Biochemist: The target is a BrnT family toxin from Phyllobacterium: MSKFEWDEEKAKRNLRKHGVAFEILDQFEFDTAIEWIDDRYDYGEERIIATAFAGNKLYRLVYTMRGFAPRAISLREANRKEVDEYVRAKKQNMD

The starting minibinder is: EPTFIFGELKKEFPFLSKDEIFFLAQIKRTLIRYKNGKITKEEAIKKIKKVIKNYEEYLERLAQ

Computed backbone of the complex, before any changes:
Amino acid sequence: MSKFEWDEEKAKRNLRKHGVAFEILDQFEFDTAIEWIDDRYDYGEERIIATAFAGNKLYRLVYTMRGFAPRAISLREANRKEVDEYVRAKKQNMD
Amino acid sequence: EPTFIFGELKKEFPFLSKDEIFFLAQIKRTLIRYKNGKITKEEAIKKIKKVIKNYEEYLERLAQ
Repeated sequence: MSKFEWDEEKAKRNLRKHGVAFEILDQFEFDTAIEWIDDRYDYGEERIIATAFAGNKLYRLVYTMRGFAPRAISLREANRKEVDEYVRAKKQNMD
Repeated sequence: EPTFIFGELKKEFPFLSKDEIFFLAQIKRTLIRYKNGKITKEEAIKKIKKVIKNYEEYLERLAQ
């Protein structure tokens, strides 16, 4: 089982800003995630935006791949627009 | 436009581990970016070489 890595200072800022602990990523459901490559900037590394359930809530995750493991950059609950996008994408994928 | 890259790869290759699917996903995303004109051929090759090197290191770690 791959474990998420993160910078502890970023995790603290994320918890303050969004009220979400990175530890919930152990429950993040990648199998049903929608994914999106963030090409808006040259980050020097690939950044992926993923929307998926962790437990009973839908989350928006920004992460990168670093060697063996995904590395979390930010995590928050999905907003209404993102929930709607997820539902729409799941319906289209089921067809 | 969002995609289901991880889930589709897992469905196609259910015997691969989550880590192996993550490695495949990196290659697939790089090829998609090249096809879509977001990166050059040279950039895509450089990224894929790095992904393969990381995968080889992963395999060596498993062998220990």

Structural biologist: Every structure and effect on binding here comes from computation, not experiment.

Biochemist: Would D19N+F22Y+R29Q+K47R be worth keeping? Binder Asp19 hydrogen-bonds to target Ser2, Phe22 sits against target Phe30, Tyr63, Met65 and Pro70, and Arg29 and Lys47 form salt bridges to target glutamates.

Structural biologist: No, predicted binding declines sharply, and no reliable pose emerges. Removing charges or adding a hydroxyl to a hydrophobic patch could be responsible. The start remains the reference.

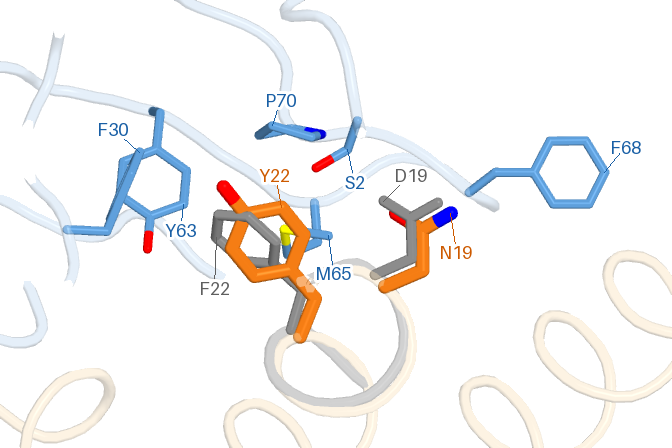
F22Y and D19N overlaid on the earlier pose near target Ser2, Phe30 and Tyr63, with old side chains gray, new ones orange and target residues blue. Each close-up shows one of several predicted models, with close polar atoms joined by dashes; a bond that most other predictions lack is treated as absent in the text.

Biochemist: How does F22I+R33F+K38R+Y58N alter the interaction? Besides Phe22, it replaces binder Arg33, paired with target Asp39; Lys38, grazing that aspartate; and Tyr58, against target Phe68.

Structural biologist: The predicted interaction is diminished, and the placement is uncertain. Losing two aromatic rings and a salt bridge may explain it.

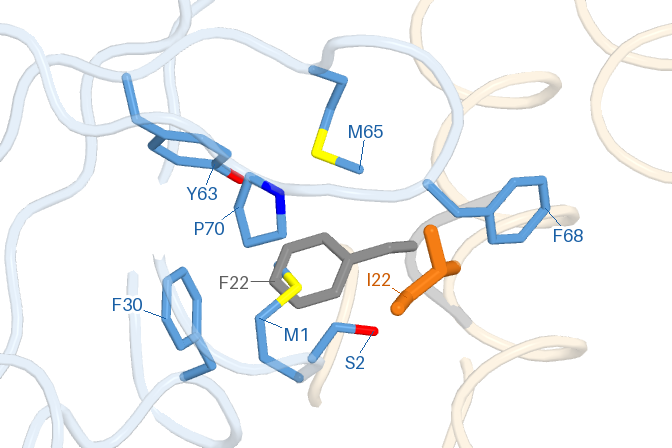
F22I near target Phe30, Tyr63, Met65 and Pro70.

Biochemist: Does F23L+N54Y make the binder stickier? Its Phe23 touches target Phe68, and its Asn54 touches target Gly67.

Structural biologist: Yes, stickier in the prediction, so this becomes the reference. Both contacts persist, and binder Gln26 gains a hydrogen bond to the backbone of target Gly67. The smaller leucine may let that loop settle closer, or the tyrosine may cover it better.

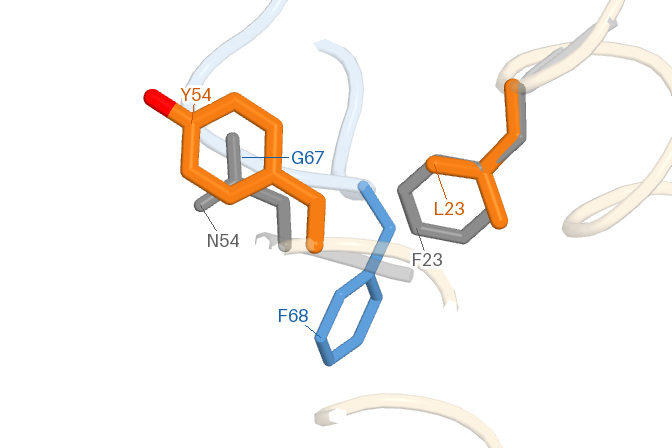
N54Y and F23L beside target Gly67 and Phe68.

Biochemist: What does P2K+T3S+D19E+R61E do to recognition? Binder Pro2 touches target Ile34, Thr3 bonds backbone to backbone with target Glu35, Asp19 holds target Ser2, and Arg61 meets target Phe68.

Structural biologist: Predicted recognition improves, and the reference takes all four edits. Lys2 lies along target Ile34 and Trp36 and forms a salt bridge with Glu85, plausibly helped by its long hydrocarbon stem and charged tip. Ser3 keeps the backbone bond, and both new glutamates touch target Phe68.

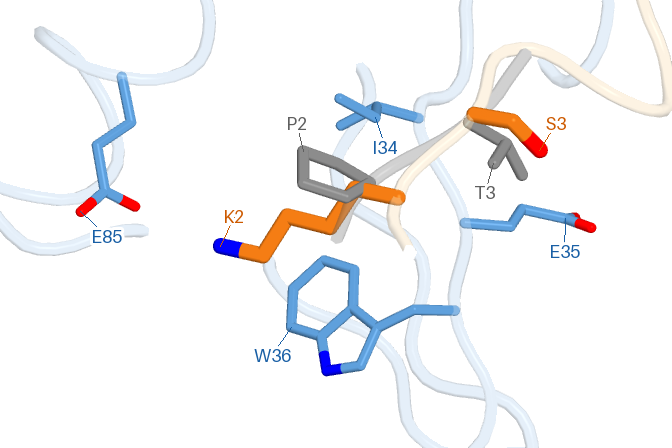
P2K and T3S with target Ile34, Glu35, Trp36 and Glu85.

Biochemist: Should K2P+S3K+F4L+Y54D keep, gain or lose binding? Binder Lys2, Ser3 and Tyr54 make the contacts just described, while Phe4 nestles among target Thr32, Ala33, Ile34, Ala89, Lys90 and Asn93.

Structural biologist: It is expected to lose a great deal. Leu4 reaches only target Ile34 and Asn93, suggesting an underfilled pocket. The salt bridge to target Glu85 and binder Gln26's hydrogen bond also disappear.

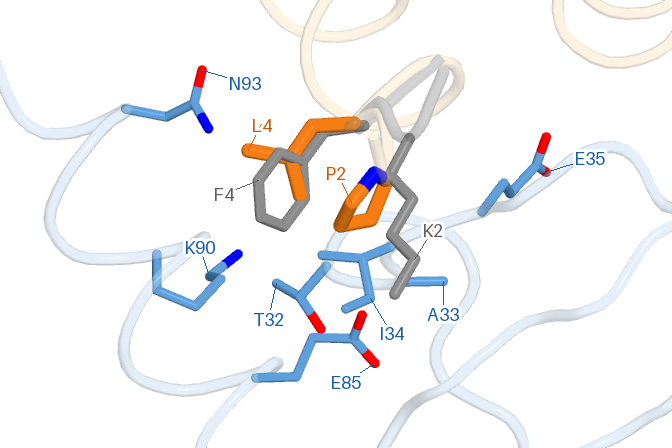
F4L and K2P near target Ile34, Glu85 and Asn93.

Biochemist: Should A25V+E43Q+E60K+E61M be avoided? Of these binder residues, only Glu61 steadily touches the target, at Phe68.

Structural biologist: No, it boosts predicted binding and becomes the reference. Met61 keeps that contact and probably suits an aromatic ring better than a carboxylate does. Val25 grazes target Glu35, and binder Arg29 loses its salt bridge to target Glu46. No single edit can be credited.

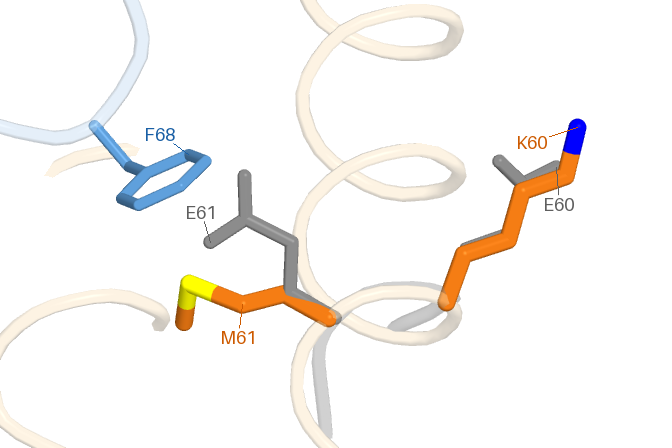
E61M and E60K near target Phe68.

Biochemist: Would K2N+F4Y+E19M+R33I be worth adopting? Beyond Lys2 and Phe4, binder Glu19 now touches target Met1, Ser2 and Phe68, while Arg33 pairs with target Asp39 and Glu46.

Structural biologist: No, computed binding falls steeply, without a dependable pose. Stripping out three charged interface residues is a plausible cause.

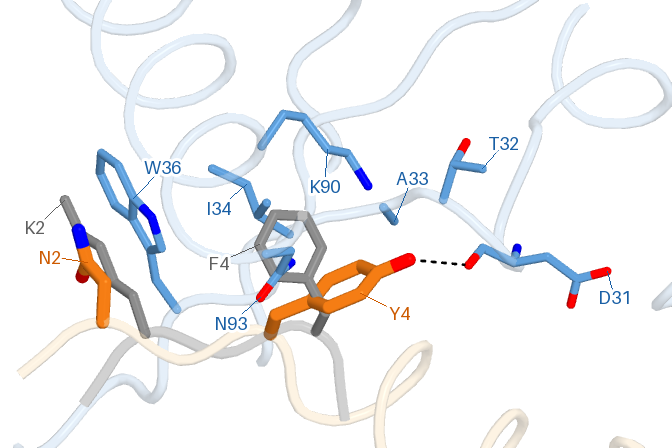
F4Y and K2N near target Ile34, Trp36 and Lys90.

Biochemist: How does K2Q+M61Q change the interaction? Binder Lys2 pairs with target Glu85, and Met61 rests on target Phe68.

Structural biologist: The modelled interaction is diminished. Both glutamines preserve the packing, but the salt bridge goes. That suggests the charge matters, though a more polar position 61 may contribute.

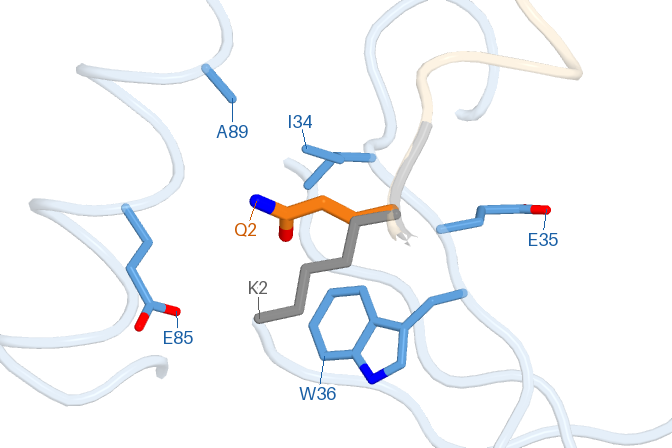
K2Q beside target Ile34, Trp36 and Glu85.

Biochemist: Is F4Y+F6Y+K38T+Y54W stickier? Binder Phe4 fills its pocket, Phe6 meets target Phe30, Lys38 grazes target Asp39, and Tyr54 covers target Gly67.

Structural biologist: No, it is predicted to be far less sticky. Tyr4 hydrogen-bonds to the backbone of target Ala89 but leaves Thr32 and Ala33, so the hydroxyl may displace the ring. Tyr6 adds target Asp31, Trp54 stays on Gly67, and Thr38 makes no lasting contact.

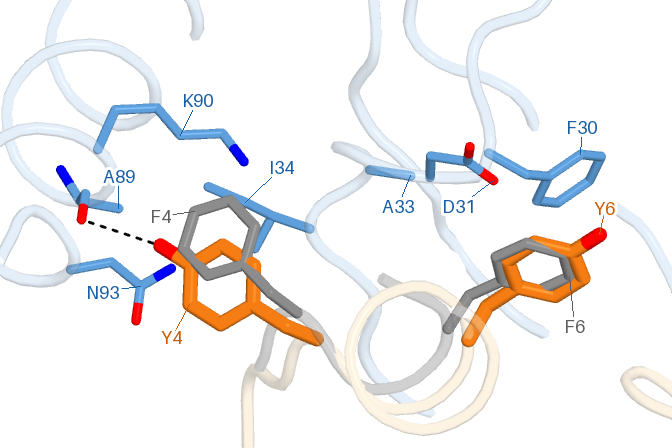
F4Y and F6Y with target Phe30, Asp31, Ile34 and Ala89.

Biochemist: How does E8A+E19L affect recognition? Binder Glu8 only brushes target Asn93, while Glu19 hydrogen-bonds to the backbone of target Ser2.

Structural biologist: Predicted recognition suffers badly. Leu19 retains only target Phe68, and binder Leu23 and Gln26 lose their hold on that loop. Leucine's side chain cannot hydrogen-bond, which may loosen this whole edge.

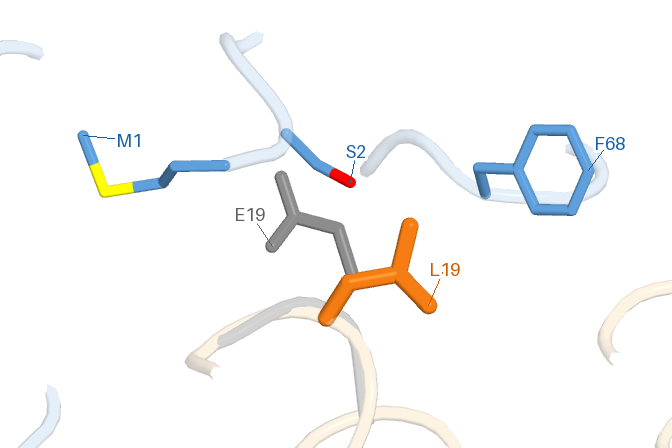
E19L near target Met1, Ser2 and Phe68.

Biochemist: Does K2L+L23V keep, gain or lose binding? Binder Lys2 bridges to target Glu85, and Leu23 touches target Phe68.

Structural biologist: A large loss is predicted. Leu2 still lies on target Ile34 and Trp36 but cannot form the salt bridge, and Val23 seems too short to reach Phe68. A new hydrogen bond from binder Arg29 to target Tyr63 apparently fails to compensate.

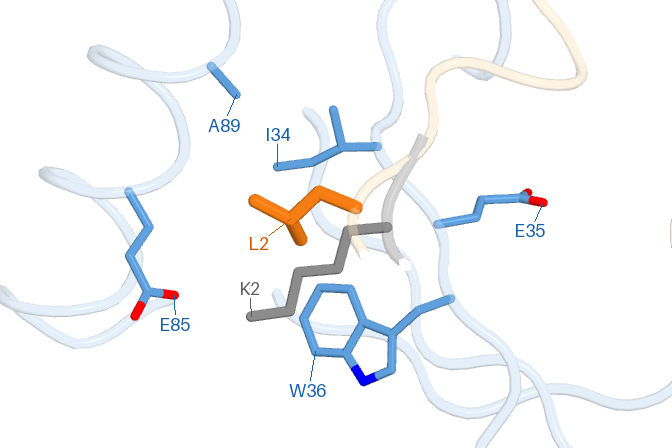
K2L with target Ile34, Trp36 and Glu85.

Biochemist: Should F4L+G7Y+E19N+R33P be avoided? Alongside the contacts of binder Phe4, Glu19 and Arg33, Gly7 skims target Phe30 and Asp31.

Structural biologist: Yes, predicted binding drops heavily, and no convincing complex appears. Proline could disrupt the second helix, and tyrosine could crowd the space glycine leaves.

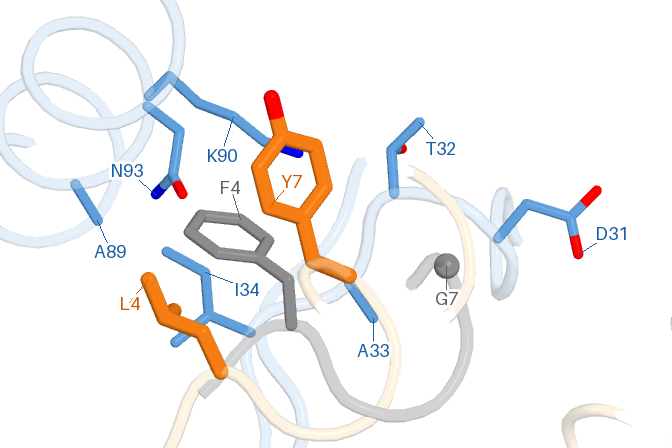
F4L and G7Y near target Asp31, Ile34 and Asn93.

Biochemist: Would K2L+F6S be worth keeping? Binder Lys2 reaches target Glu85, and Phe6 leans on target Phe30.

Structural biologist: No, modelled binding declines greatly, leaving the pose unresolved. Giving up both a charge pair and an aromatic contact is the likely cost.

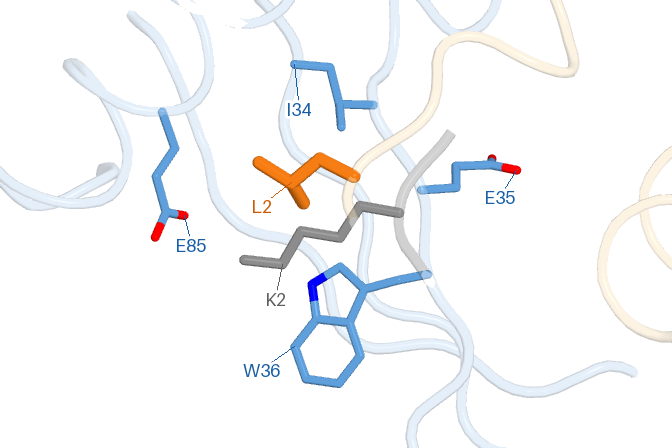
K2L beside target Ile34, Glu35, Trp36 and Glu85.

Biochemist: How does K2M+K18L+F22M+R33K alter the interaction? Binder Lys18 and Phe22 both touch target Phe30, while Lys2 and Arg33 make salt bridges.

Structural biologist: The predicted interaction is greatly diminished. Without a trustworthy pose I can only infer why: methionine replaces neither lysine's charge nor phenylalanine's flat ring.

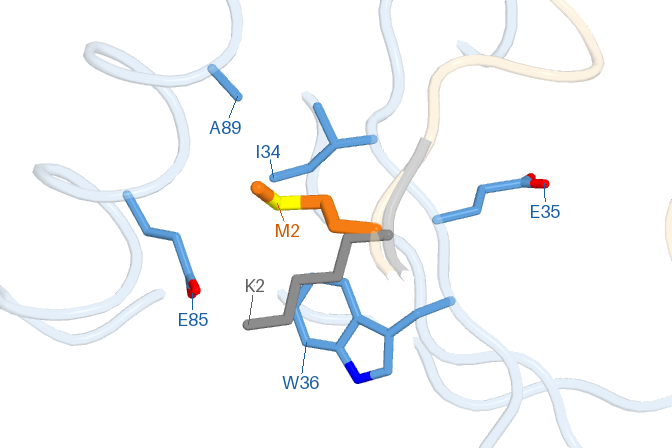
K2M near target Ile34, Trp36 and Glu85.

Biochemist: Is E1T+K2E+F6Y+E19D stickier? Binder Glu1 grazes target Glu35 and Trp36, Lys2 pairs with target Glu85, Phe6 meets target Phe30, and Glu19 holds target Ser2.

Structural biologist: No, much less sticky by the prediction. Glu2 keeps only target Ile34 and may be repelled by Glu85. Asp19 moves its hydrogen bond to the backbone of target Met1, Tyr6 adds target Asp31, and Thr1 drifts clear.

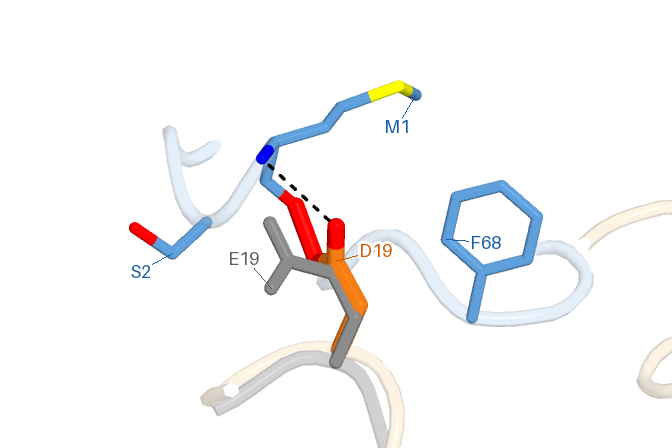
E19D with target Met1, Ser2 and Phe68.

Biochemist: What about recognition with S3T+L23F+V25A+K28M? Binder Ser3 and Val25 meet target Glu35, Leu23 touches target Phe68, and Lys28 has no steady partner.

Structural biologist: Predicted recognition suffers severely. Thr3 and Phe23 keep their contacts, but binder Phe4 leaves target Thr32, Glu19 leaves target Phe68, and Gln26 loses its bond to target Gly67. That bond was also absent with the original Phe23, so the ring may crowd the loop.

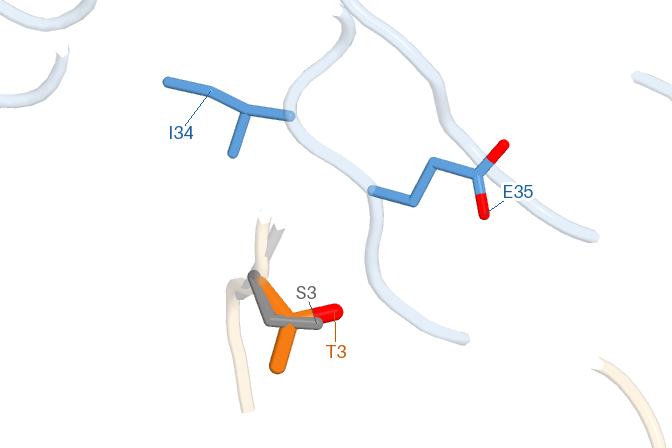
S3T beside target Ile34 and Glu35.

Biochemist: Is F4A+E19S+F22Y+L23F expected to keep, gain or lose binding? Binder Phe4 and Phe22 each meet several target residues, while Glu19 and Leu23 share target Phe68.

Structural biologist: It is expected to lose heavily, with no credible pose. Alanine would leave the Phe4 pocket largely empty, though any of the four edits could contribute.

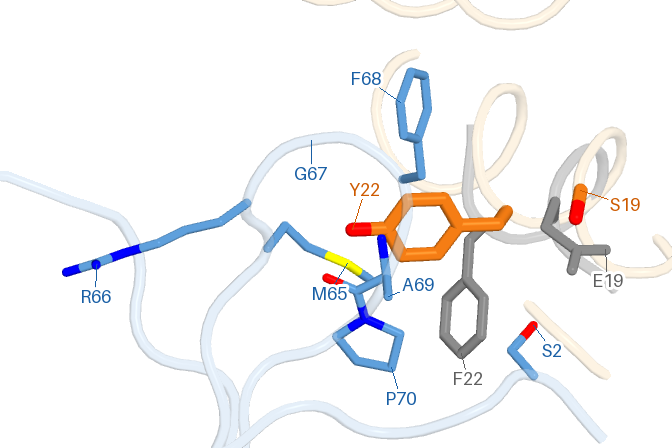
F22Y and E19S near target Ser2, Met65, Phe68 and Pro70.

Biochemist: Which design comes out best, and what does this target want?

Structural biologist: The reference that combines F23L+N54Y, P2K+T3S+D19E+R61E and A25V+E43Q+E60K+E61M has a confidently modelled interface and far better predicted binding than the start: EKSFIFGELKKEFPFLSKEEIFLLVQIKRTLIRYKNGKITKEQAIKKIKKVIKYYEEYLKMLAQ

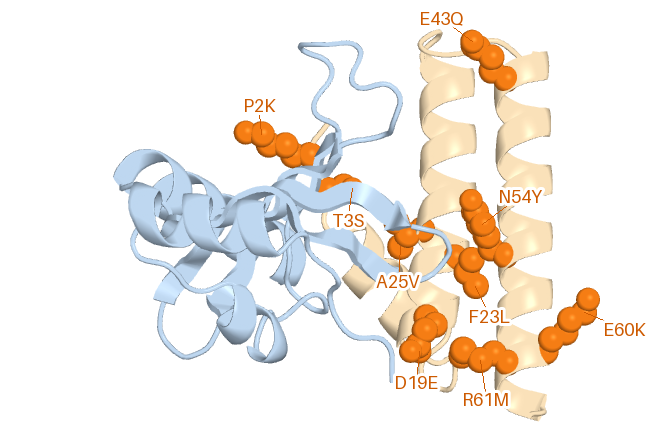
The final complex, with the target pale blue, the binder pale orange and side chains that differ from the start as orange spheres.

Structural biologist: The predictions favor phenylalanines at binder positions 4, 6 and 22: the first in the pocket by target Ile34 and Ala89, the others against target Phe30. They favor a long, positive side chain at 2 for target Glu85, a backbone bond from 3 to target Glu35, and arginines at 29 and 33 facing target Glu35, Asp39 and Glu46. Binder Glu19 suits the target's N-terminus, while Leu23, Tyr54, Tyr58 and Met61 surround target Gly67 and Phe68, with Gln26 bonding to that loop's backbone.

They disfavor removing those charges, shrinking or hydroxylating the three phenylalanines, and putting valine or phenylalanine at 23. Because the edits always come in groups, each preference for a single residue remains an inference.